# Designing a Minibinder Against the Sporulation Protein YabP

The target was YabP, a sporulation protein from Eubacteriales, possibly represented here by a single domain.

Target sequence: MGFLEKLIRKKAPNGATAKRSRAMELHGQAIKYVTERVDENDNVVGRGGSISVRNGELLLFSSDKILLRADIASLDASYLLSGDGVVLTAPNLEEEGKERRYVAYFVYYRK

The starting design was an 88-residue minibinder: MKRYRITVEKSTAEDAEEVGRLLLAGDAEALADYAVENDGFDPDLPISVDVEASDDGLRGRARIIQIDEDSDEPKQLVVDYRLEEVAQ

Predicted complex (target, then binder):
């Protein structure tokens, strides 16, 4: 079964427990690059950094600043099919809730 | 057993039908090889694959992506596709 066909059958868990569990998987993940995705374009907006989770929030740190601070309940985190990154879509609390879509690429992608 | 046909609706790829076939087959290595051979991707750097699919999974946007440490603009191969079930 190809990976596109798996998406047809996939039923993504969407409850609070599933969102918290996925966020906790990302906690402590070292980041190599961050891109911002707008429509079909990705542009590098950060290098280095990490993801941390605390107080019900996910923080994406890169280039010595918080690129994204997201309430986990409002966060969509979706791993790349290649397994070496995650797409993070959320209202950015650092920007008064402006919707942002970032792709964070892992230093150790297996996780 | 269900089978699917892929139609590429929009792509940056020169040979959209070939990329569509590789996407349907789920052959990530072959997709990477295509990008190296046809789109200037560096064979010595990591290549990532992402798919953003519709709720029913029958439409999507696939991206083959490479980030170079010297550039702020990733190399990308983008494919908008749809799937149709083929009668069995």
């Amino acid at each position: 079964m190809g990976f596109l066909e798996k998406l047809i059958r996939k039923k993504a868990p969407n409850g609070a427990t599933a969102k918290r569990s996925r966020a906790m998987e990302l906690h402590g993940q070292a980041i190599k690059y961050v891109t911002e995705r707008v429509d079909e374009n990705d542009n590098v907006v950060g290098r280095g950094g990490s993801i941390s989770v605390r107080n019900g929030e996910l923080l994406l740190f890169s280039s010595d600043k918080i690129l994204l601070r997201a309430d986990i309940a409002s966060l969509d985190a979706s791993y790349l099919l290649s397994g070496d990154g995650v797409v993070l879509t959320a209202p950015n609390l650092e920007e008064e809730g402006k919707e942002r879509r970032y792709v964070a690429y892992f230093v150790y992608y297996r996780k | 057993m269900k089978r699917y046909r892929i139609t590429v609706e929009k792509s940056t790829a020169e040979d959209a039908e070939e990329v569509g076939r590789l996407l349907l087959a789920g052959d990530a290595e072959a997709l990477a090889d295509y990008a190296v051979e046809n789109d200037g991707f560096d064979p010595d750097l990591p290549i990532s694959v992402d798919v953003e699919a519709s709720d029913d999974g029958l439409r999507g946007r696939a991206r083959i992506i490479q980030i170079d440490e010297d550039s702020d603009e990733p190399k990308q191969l983008v494919v908008d596709y749809r799937l149709e079930e083929v009668a069995q």

The site on the target comprised a hydrophobic helical patch around Phe3, Leu4 and Leu7, a loop from Leu80 to Asp84, and a strand surface bearing Tyr33, Arg37, Arg47 and Tyr105, with acidic Glu40 and Asp42 alongside. The binder's second strand paired with the backbone of target Leu81 and Ser82, while a long binder loop reached Tyr33, Val44 and Arg47.

All structures and outcomes here were computed, and none was measured in an experiment. Each variant carried one binder mutation and was compared with the working design, meaning the best sequence up to that point.

## 1. Gly26Tyr

With Gly26Tyr, predicted affinity fell sharply. Gly26 lay in a binder loop, grazing target Gly2 and Phe3, and the tyrosine variant could not be placed reliably on the target. The ring may have been too bulky, or the loop may have needed a backbone shape that glycine adopts more easily.

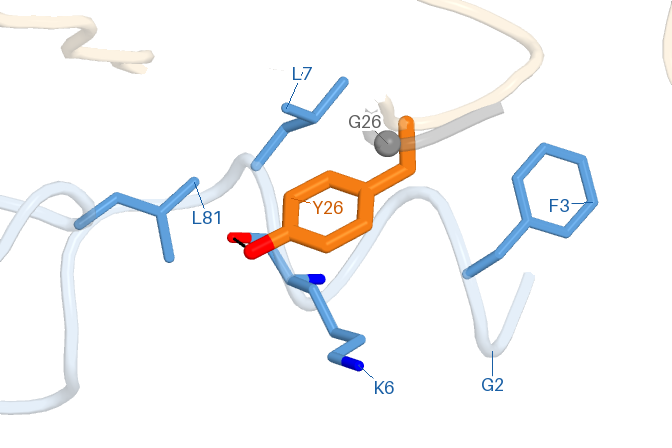
Gly26Tyr near target Phe3, Lys6 and Leu7, with the old side chain gray, the new one orange and target residues blue. In every panel, a dashed line is a polar contact in that particular model; the text counts only contacts that most of the models share.

## 2. Leu31Val

Leu31Val was predicted to be tolerated. Both side chains, in the binder's second helix, only brushed target Phe3. Binder Ala28 took over from Leu23 in packing against that ring, and binder Arg61 formed a salt bridge with target Glu40, without net benefit. The working design kept leucine.

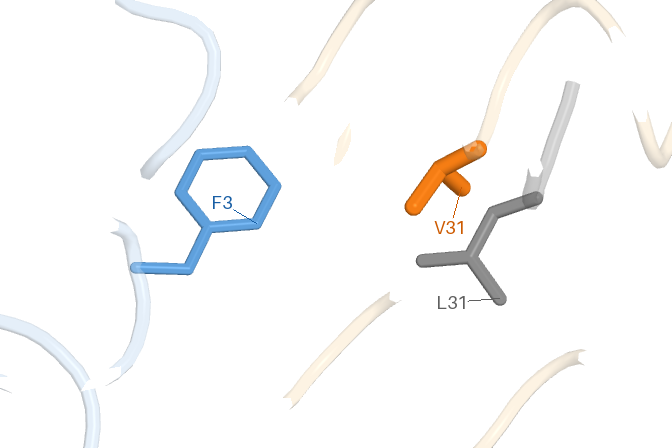
Leu31Val beside target Phe3.

## 3. Gln76Lys

Predicted affinity was essentially unchanged by Gln76Lys. Gln76, on the binder's fourth strand, rested against target Asp42. Lysine kept that contact, adding a salt bridge to Asp42 and a hydrogen bond to the backbone of target Glu40. Exposed charges pair at the cost of shedding water, which may explain why this brought no gain. The mutation was not kept.

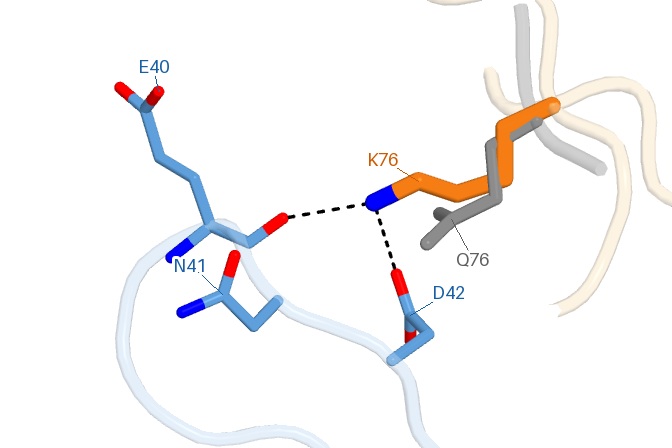
Gln76Lys with target Glu40, Asn41 and Asp42.

## 4. Ser48Pro

The Ser48Pro variant was expected to be a weaker binder and was dropped. Ser48, on the binder's second strand, hydrogen-bonded to target Asp84, whereas proline merely packed against Asp84 and Tyr105. Proline has neither a hydroxyl nor a backbone NH, so the lost bond, and perhaps strain in the pairing strand, probably outweighed the packing.

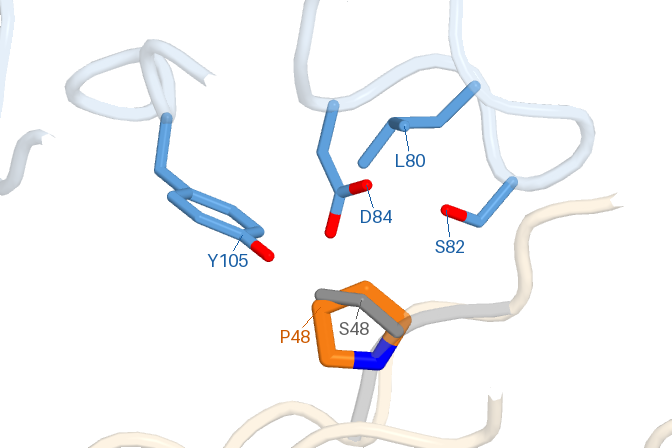
Ser48Pro with target Ser82, Asp84 and Tyr105.

## 5. Gln76Arg

Gln76Arg left predicted affinity about level, so glutamine stayed. Arginine gave up the packing on target Asp42, instead leaning on Asn41 and hydrogen-bonding to it and to the Glu40 backbone. As with lysine, a positive charge and extra polar contacts were not enough to help.

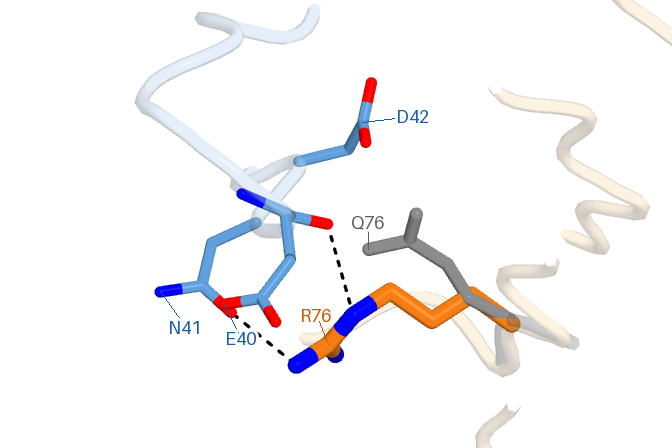
Gln76Arg with target Glu40, Asn41 and Asp42.

## 6. Glu73Lys

Glu73Lys was predicted to be advantageous and entered the working design. Both residues, in the binder's long loop, scarcely reached target Asn43. Binder Leu31 now packed on target Phe3, but it had also done so in variants that gained nothing. The contacts therefore did not explain the result, although reversing a negative charge near the target's acidic Asp39, Glu40 and Asp42 might have helped at longer range.

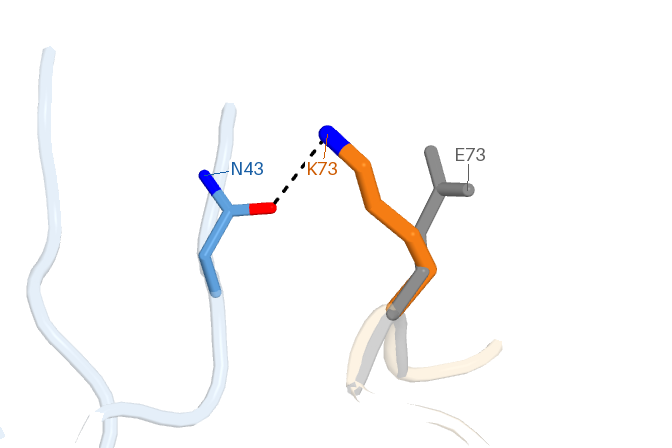
Glu73Lys beside target Asn43.

## 7. Asp27Ser

Asp27Ser made little difference to predicted affinity and was not retained. Aspartate and serine at this binder loop position both sat at the fringe of target Phe3, and neighboring binder Ala28 gained packing on target Ser82. The negative charge appeared dispensable.

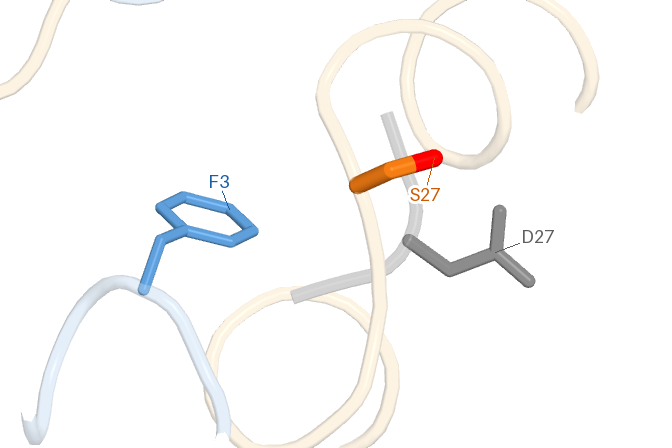
Asp27Ser beside target Phe3.

## 8. Glu69Asp

The Glu69Asp variant was predicted to bind about as tightly as the working design. In the binder's long loop, Glu69 lay just within reach of target Tyr33 and Arg47. The shorter aspartate hydrogen-bonded to Tyr33 and, through its backbone, to Arg47. These bonds at the interface edge evidently added little, and glutamate remained.

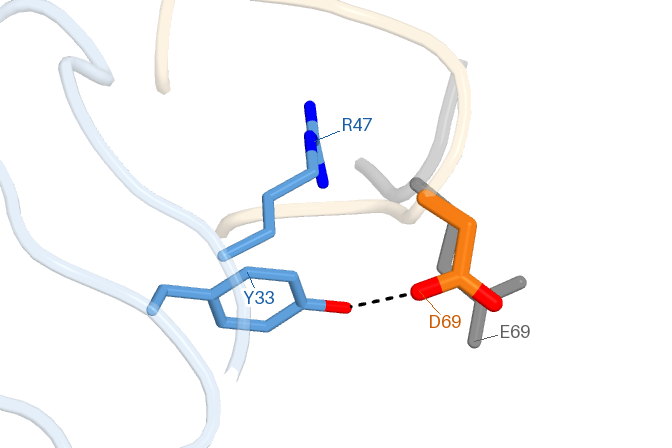
Glu69Asp with target Tyr33 and Arg47.

## 9. Gln76Met

Predicted affinity rose with Gln76Met, which joined Lys73 in the working design. In the preceding model, Gln76 hydrogen-bonded to the backbone of target Glu40. Methionine packed against target Asp42 instead, while binder Leu83 lost contact with target Leu4.

Lysine and the original glutamine had also packed on Asp42, so that contact alone was not the explanation. A flexible, nonpolar side chain may have covered this surface at a lower desolvation cost, though lysine and arginine were tried only before Lys73 was present.

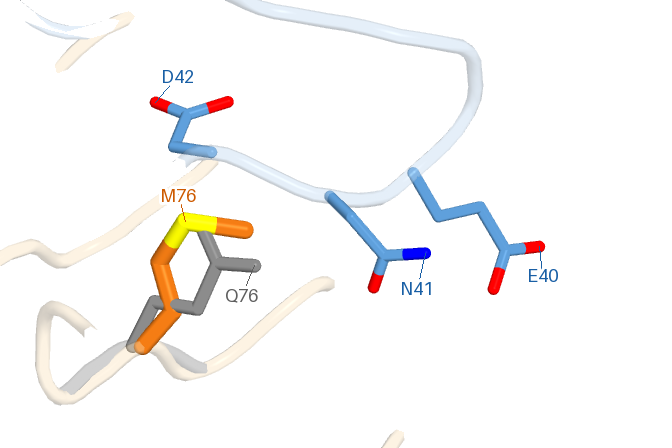
Gln76Met with target Glu40, Asn41 and Asp42.

## 10. Leu83Met

Leu83Met was predicted to be neutral and was set aside. On the binder's fourth strand, leucine packed against target Ile8 and methionine against target Leu4. Trading one hydrophobic contact for another on the same helix plausibly left the balance unchanged.

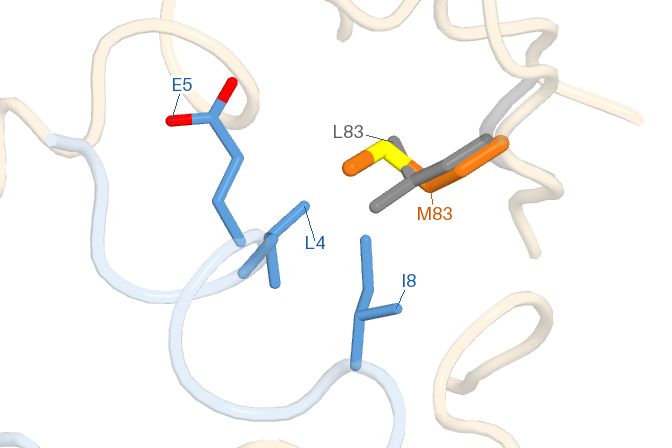
Leu83Met with target Leu4, Glu5 and Ile8.

## 11. Glu69Arg

Predicted affinity held steady with Glu69Arg, and the mutation was not adopted. In the working design, binder Glu69 now hydrogen-bonded to target Arg47 through its backbone, and arginine did the same. Together with the aspartate variant, this suggested that side-chain length and charge mattered little here.

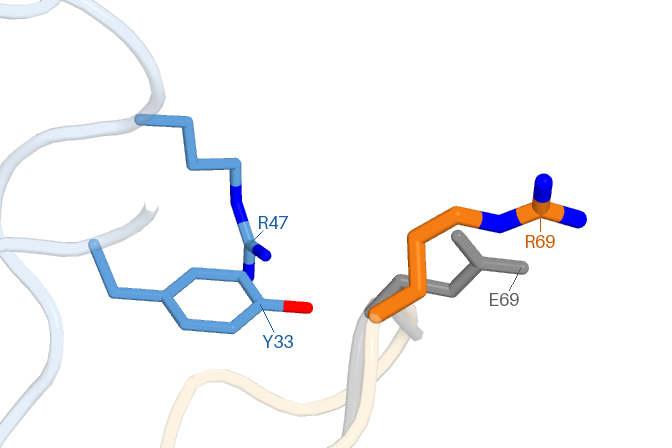
Glu69Arg with target Tyr33 and Arg47.

## 12. Arg63Val

Arg63Val was predicted to be severely damaging and was discarded. Arg63, on the binder's third strand, packed against target Arg37 despite their like charges and hydrogen-bonded to the backbone of target Asp39. With valine, no convincing complex emerged. Arginines can stack their flat guanidinium groups, and short valine could presumably replace neither that packing nor the hydrogen bond.

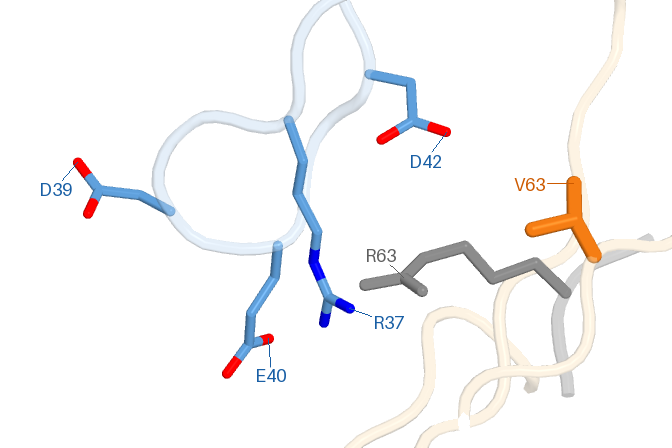
Arg63Val with target Arg37, Asp39 and Glu40.

## 13. Ile67Pro

Predicted affinity was far lower with Ile67Pro, so isoleucine stayed. From the binder's long loop, Ile67 packed against both target Tyr33 and Tyr105. Proline reached only Tyr33, and the backbone hydrogen bond from binder Glu69 to target Arg47 disappeared. The small, rigid ring probably both underfilled the site and shifted the loop, which renewed packing of binder Leu83 on target Leu4 did not offset.

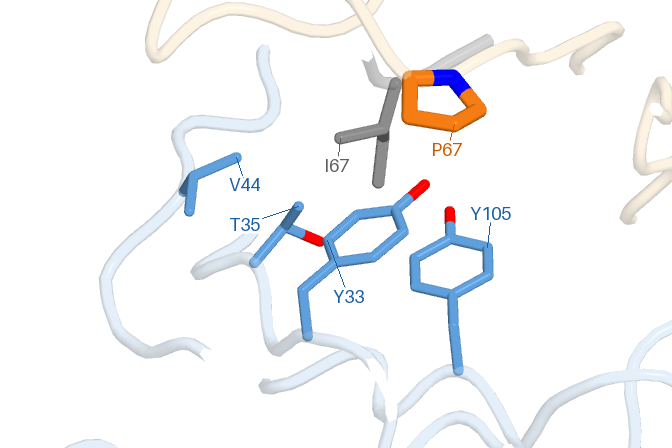
Ile67Pro with target Tyr33, Val44 and Tyr105.

## 14. Gly57Ala

Gly57Ala was predicted to be tolerated, with no gain to carry forward. This binder loop glycine skimmed target Leu7 and Ile8, and alanine's methyl group packed on Ile8. However, binder Leu58 lost its own Ile8 contact, and binder Leu23 shifted its packing from target Phe3 to Leu4 while forming backbone hydrogen bonds to both. The gains and losses apparently canceled.

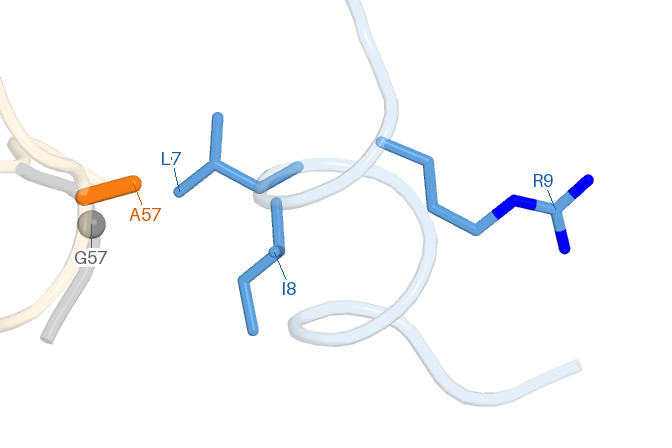
Gly57Ala with target Leu7, Ile8 and Arg9.

## 15. Asp50Asn

The Asp50Asn variant was predicted to bind much more weakly and was rejected. Asp50, on the binder's second strand, formed a salt bridge with target Arg37 and packed on Leu80. Asparagine, similar in shape but uncharged, kept only the packing. Binder Lys10 also lost its salt bridge to target Glu40, and binder Arg63 its hydrogen bond to the Asp39 backbone. The carboxylate likely anchored this polar network, perhaps by offsetting the two closely placed arginines.

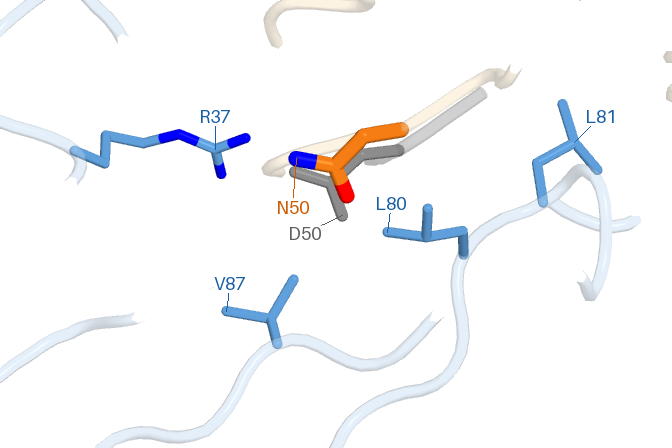
Asp50Asn with target Arg37, Leu80 and Leu81.

## 16. Val51Thr

Val51Thr barely moved predicted affinity, and valine was retained. On the binder's second strand, Val51 packed against target Leu4, Leu7 and Leu81. Threonine kept the latter two and exchanged Leu4 for Phe3. Its matching branched shape seemed sufficient, even with a hydroxyl in place of a methyl group.

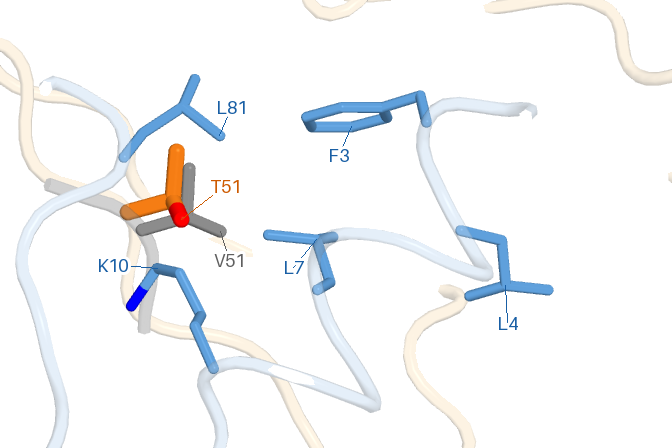
Val51Thr with target Phe3, Leu4, Leu7 and Leu81.

## 17. Ile67Gly

Predicted affinity fell steeply with Ile67Gly, which was not kept. Glycine removed the side chain that had packed on target Tyr33 and Tyr105, and the modelled binder had no dependable placement. Proline's rigidity and glycine's flexibility both fared badly, pointing to a shared lack of hydrophobic bulk.

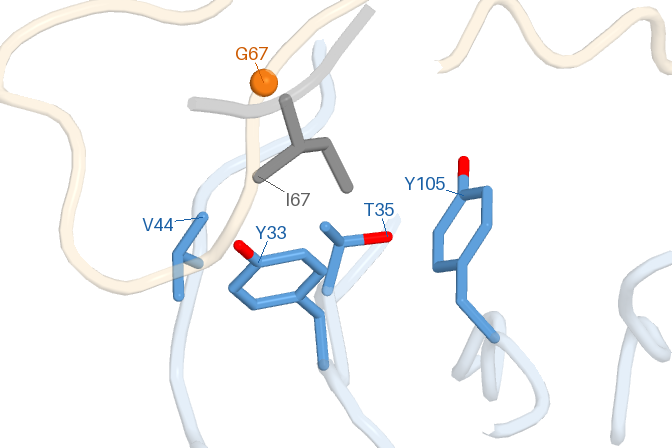
Ile67Gly laid onto the earlier design's pose, with target Tyr33 and Tyr105.

## 18. Leu23Glu

The Leu23Glu variant was expected to be a far weaker binder and was dropped. Leu23, in the binder's first helix, packed against target Phe3, and with glutamate the binding arrangement became uncertain. Other variants had lost this contact harmlessly, so the likelier cause was a charge in a hydrophobic setting, disturbing either the interface or the binder's own fold.

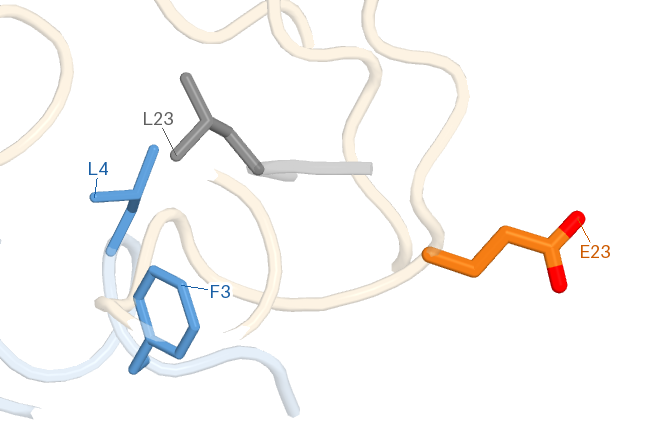
Leu23Glu laid onto the earlier design's pose, with target Phe3 and Leu4.

## 19. Asp56Thr

Predicted affinity was higher with Asp56Thr, and it joined the working design. Asp56, in a binder loop, shared a backbone hydrogen bond with target Arg9, whereas threonine made no consistent target contact. Elsewhere, binder Tyr4 moved from target Glu5 and Ile8 to Leu4, binder Gly26 hydrogen-bonded to target Lys6, and binder Ala28 packed on target Leu81. The salt bridge from binder Lys10 to target Glu40 was lost. Any benefit was probably indirect, perhaps through a better seating of the target helix.

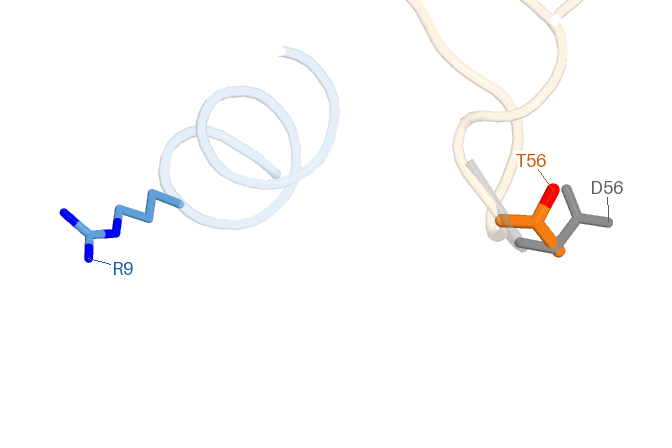
Asp56Thr near target Arg9.

## The Final Design

The best design carried Asp56Thr/Glu73Lys/Gln76Met. Its predicted affinity was far higher than that of the starting design, and its interface was modelled with confidence.

Final sequence: MKRYRITVEKSTAEDAEEVGRLLLAGDAEALADYAVENDGFDPDLPISVDVEASDTGLRGRARIIQIDEDSDKPKMLVVDYRLEEVAQ

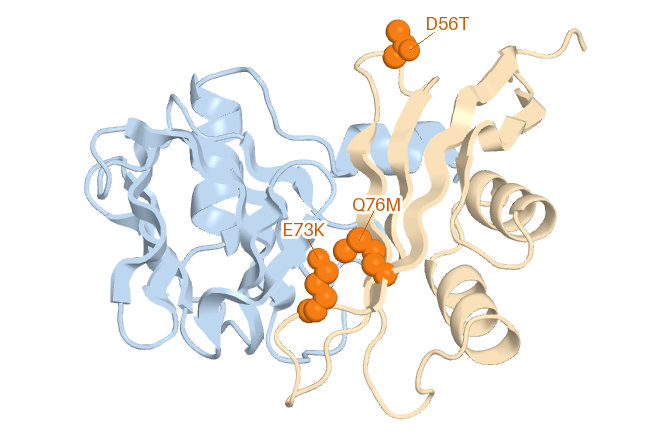
The final complex, with the target pale blue, the binder pale orange and side chains differing from the start as orange spheres.

## What This Target Wants from a Binder

The predictions favored a binder strand paired through Val49 with target Leu81 and Ser82, supported by a hydrogen-bonding Ser48 at target Asp84 and a negatively charged Asp50 at target Arg37. They also favored a long Arg63 against Arg37, a bulky hydrophobic Ile67 against target Tyr33 and Tyr105, and a nonpolar Leu23 with a compact Gly26 beside target Phe3.

At the binder's edges, the predictions preferred methionine at 76, lysine over glutamate at 73 and threonine over aspartate at 56, for less certain reasons. Positions 27, 31, 51, 57, 69 and 83 accepted the substitutions tried, and extra peripheral polar contacts did not by themselves raise predicted affinity. The changes to avoid, according to the predictions, were proline at 48, loss of charge at 50, small side chains at 63 or 67, an acid at 23 and a large ring at 26.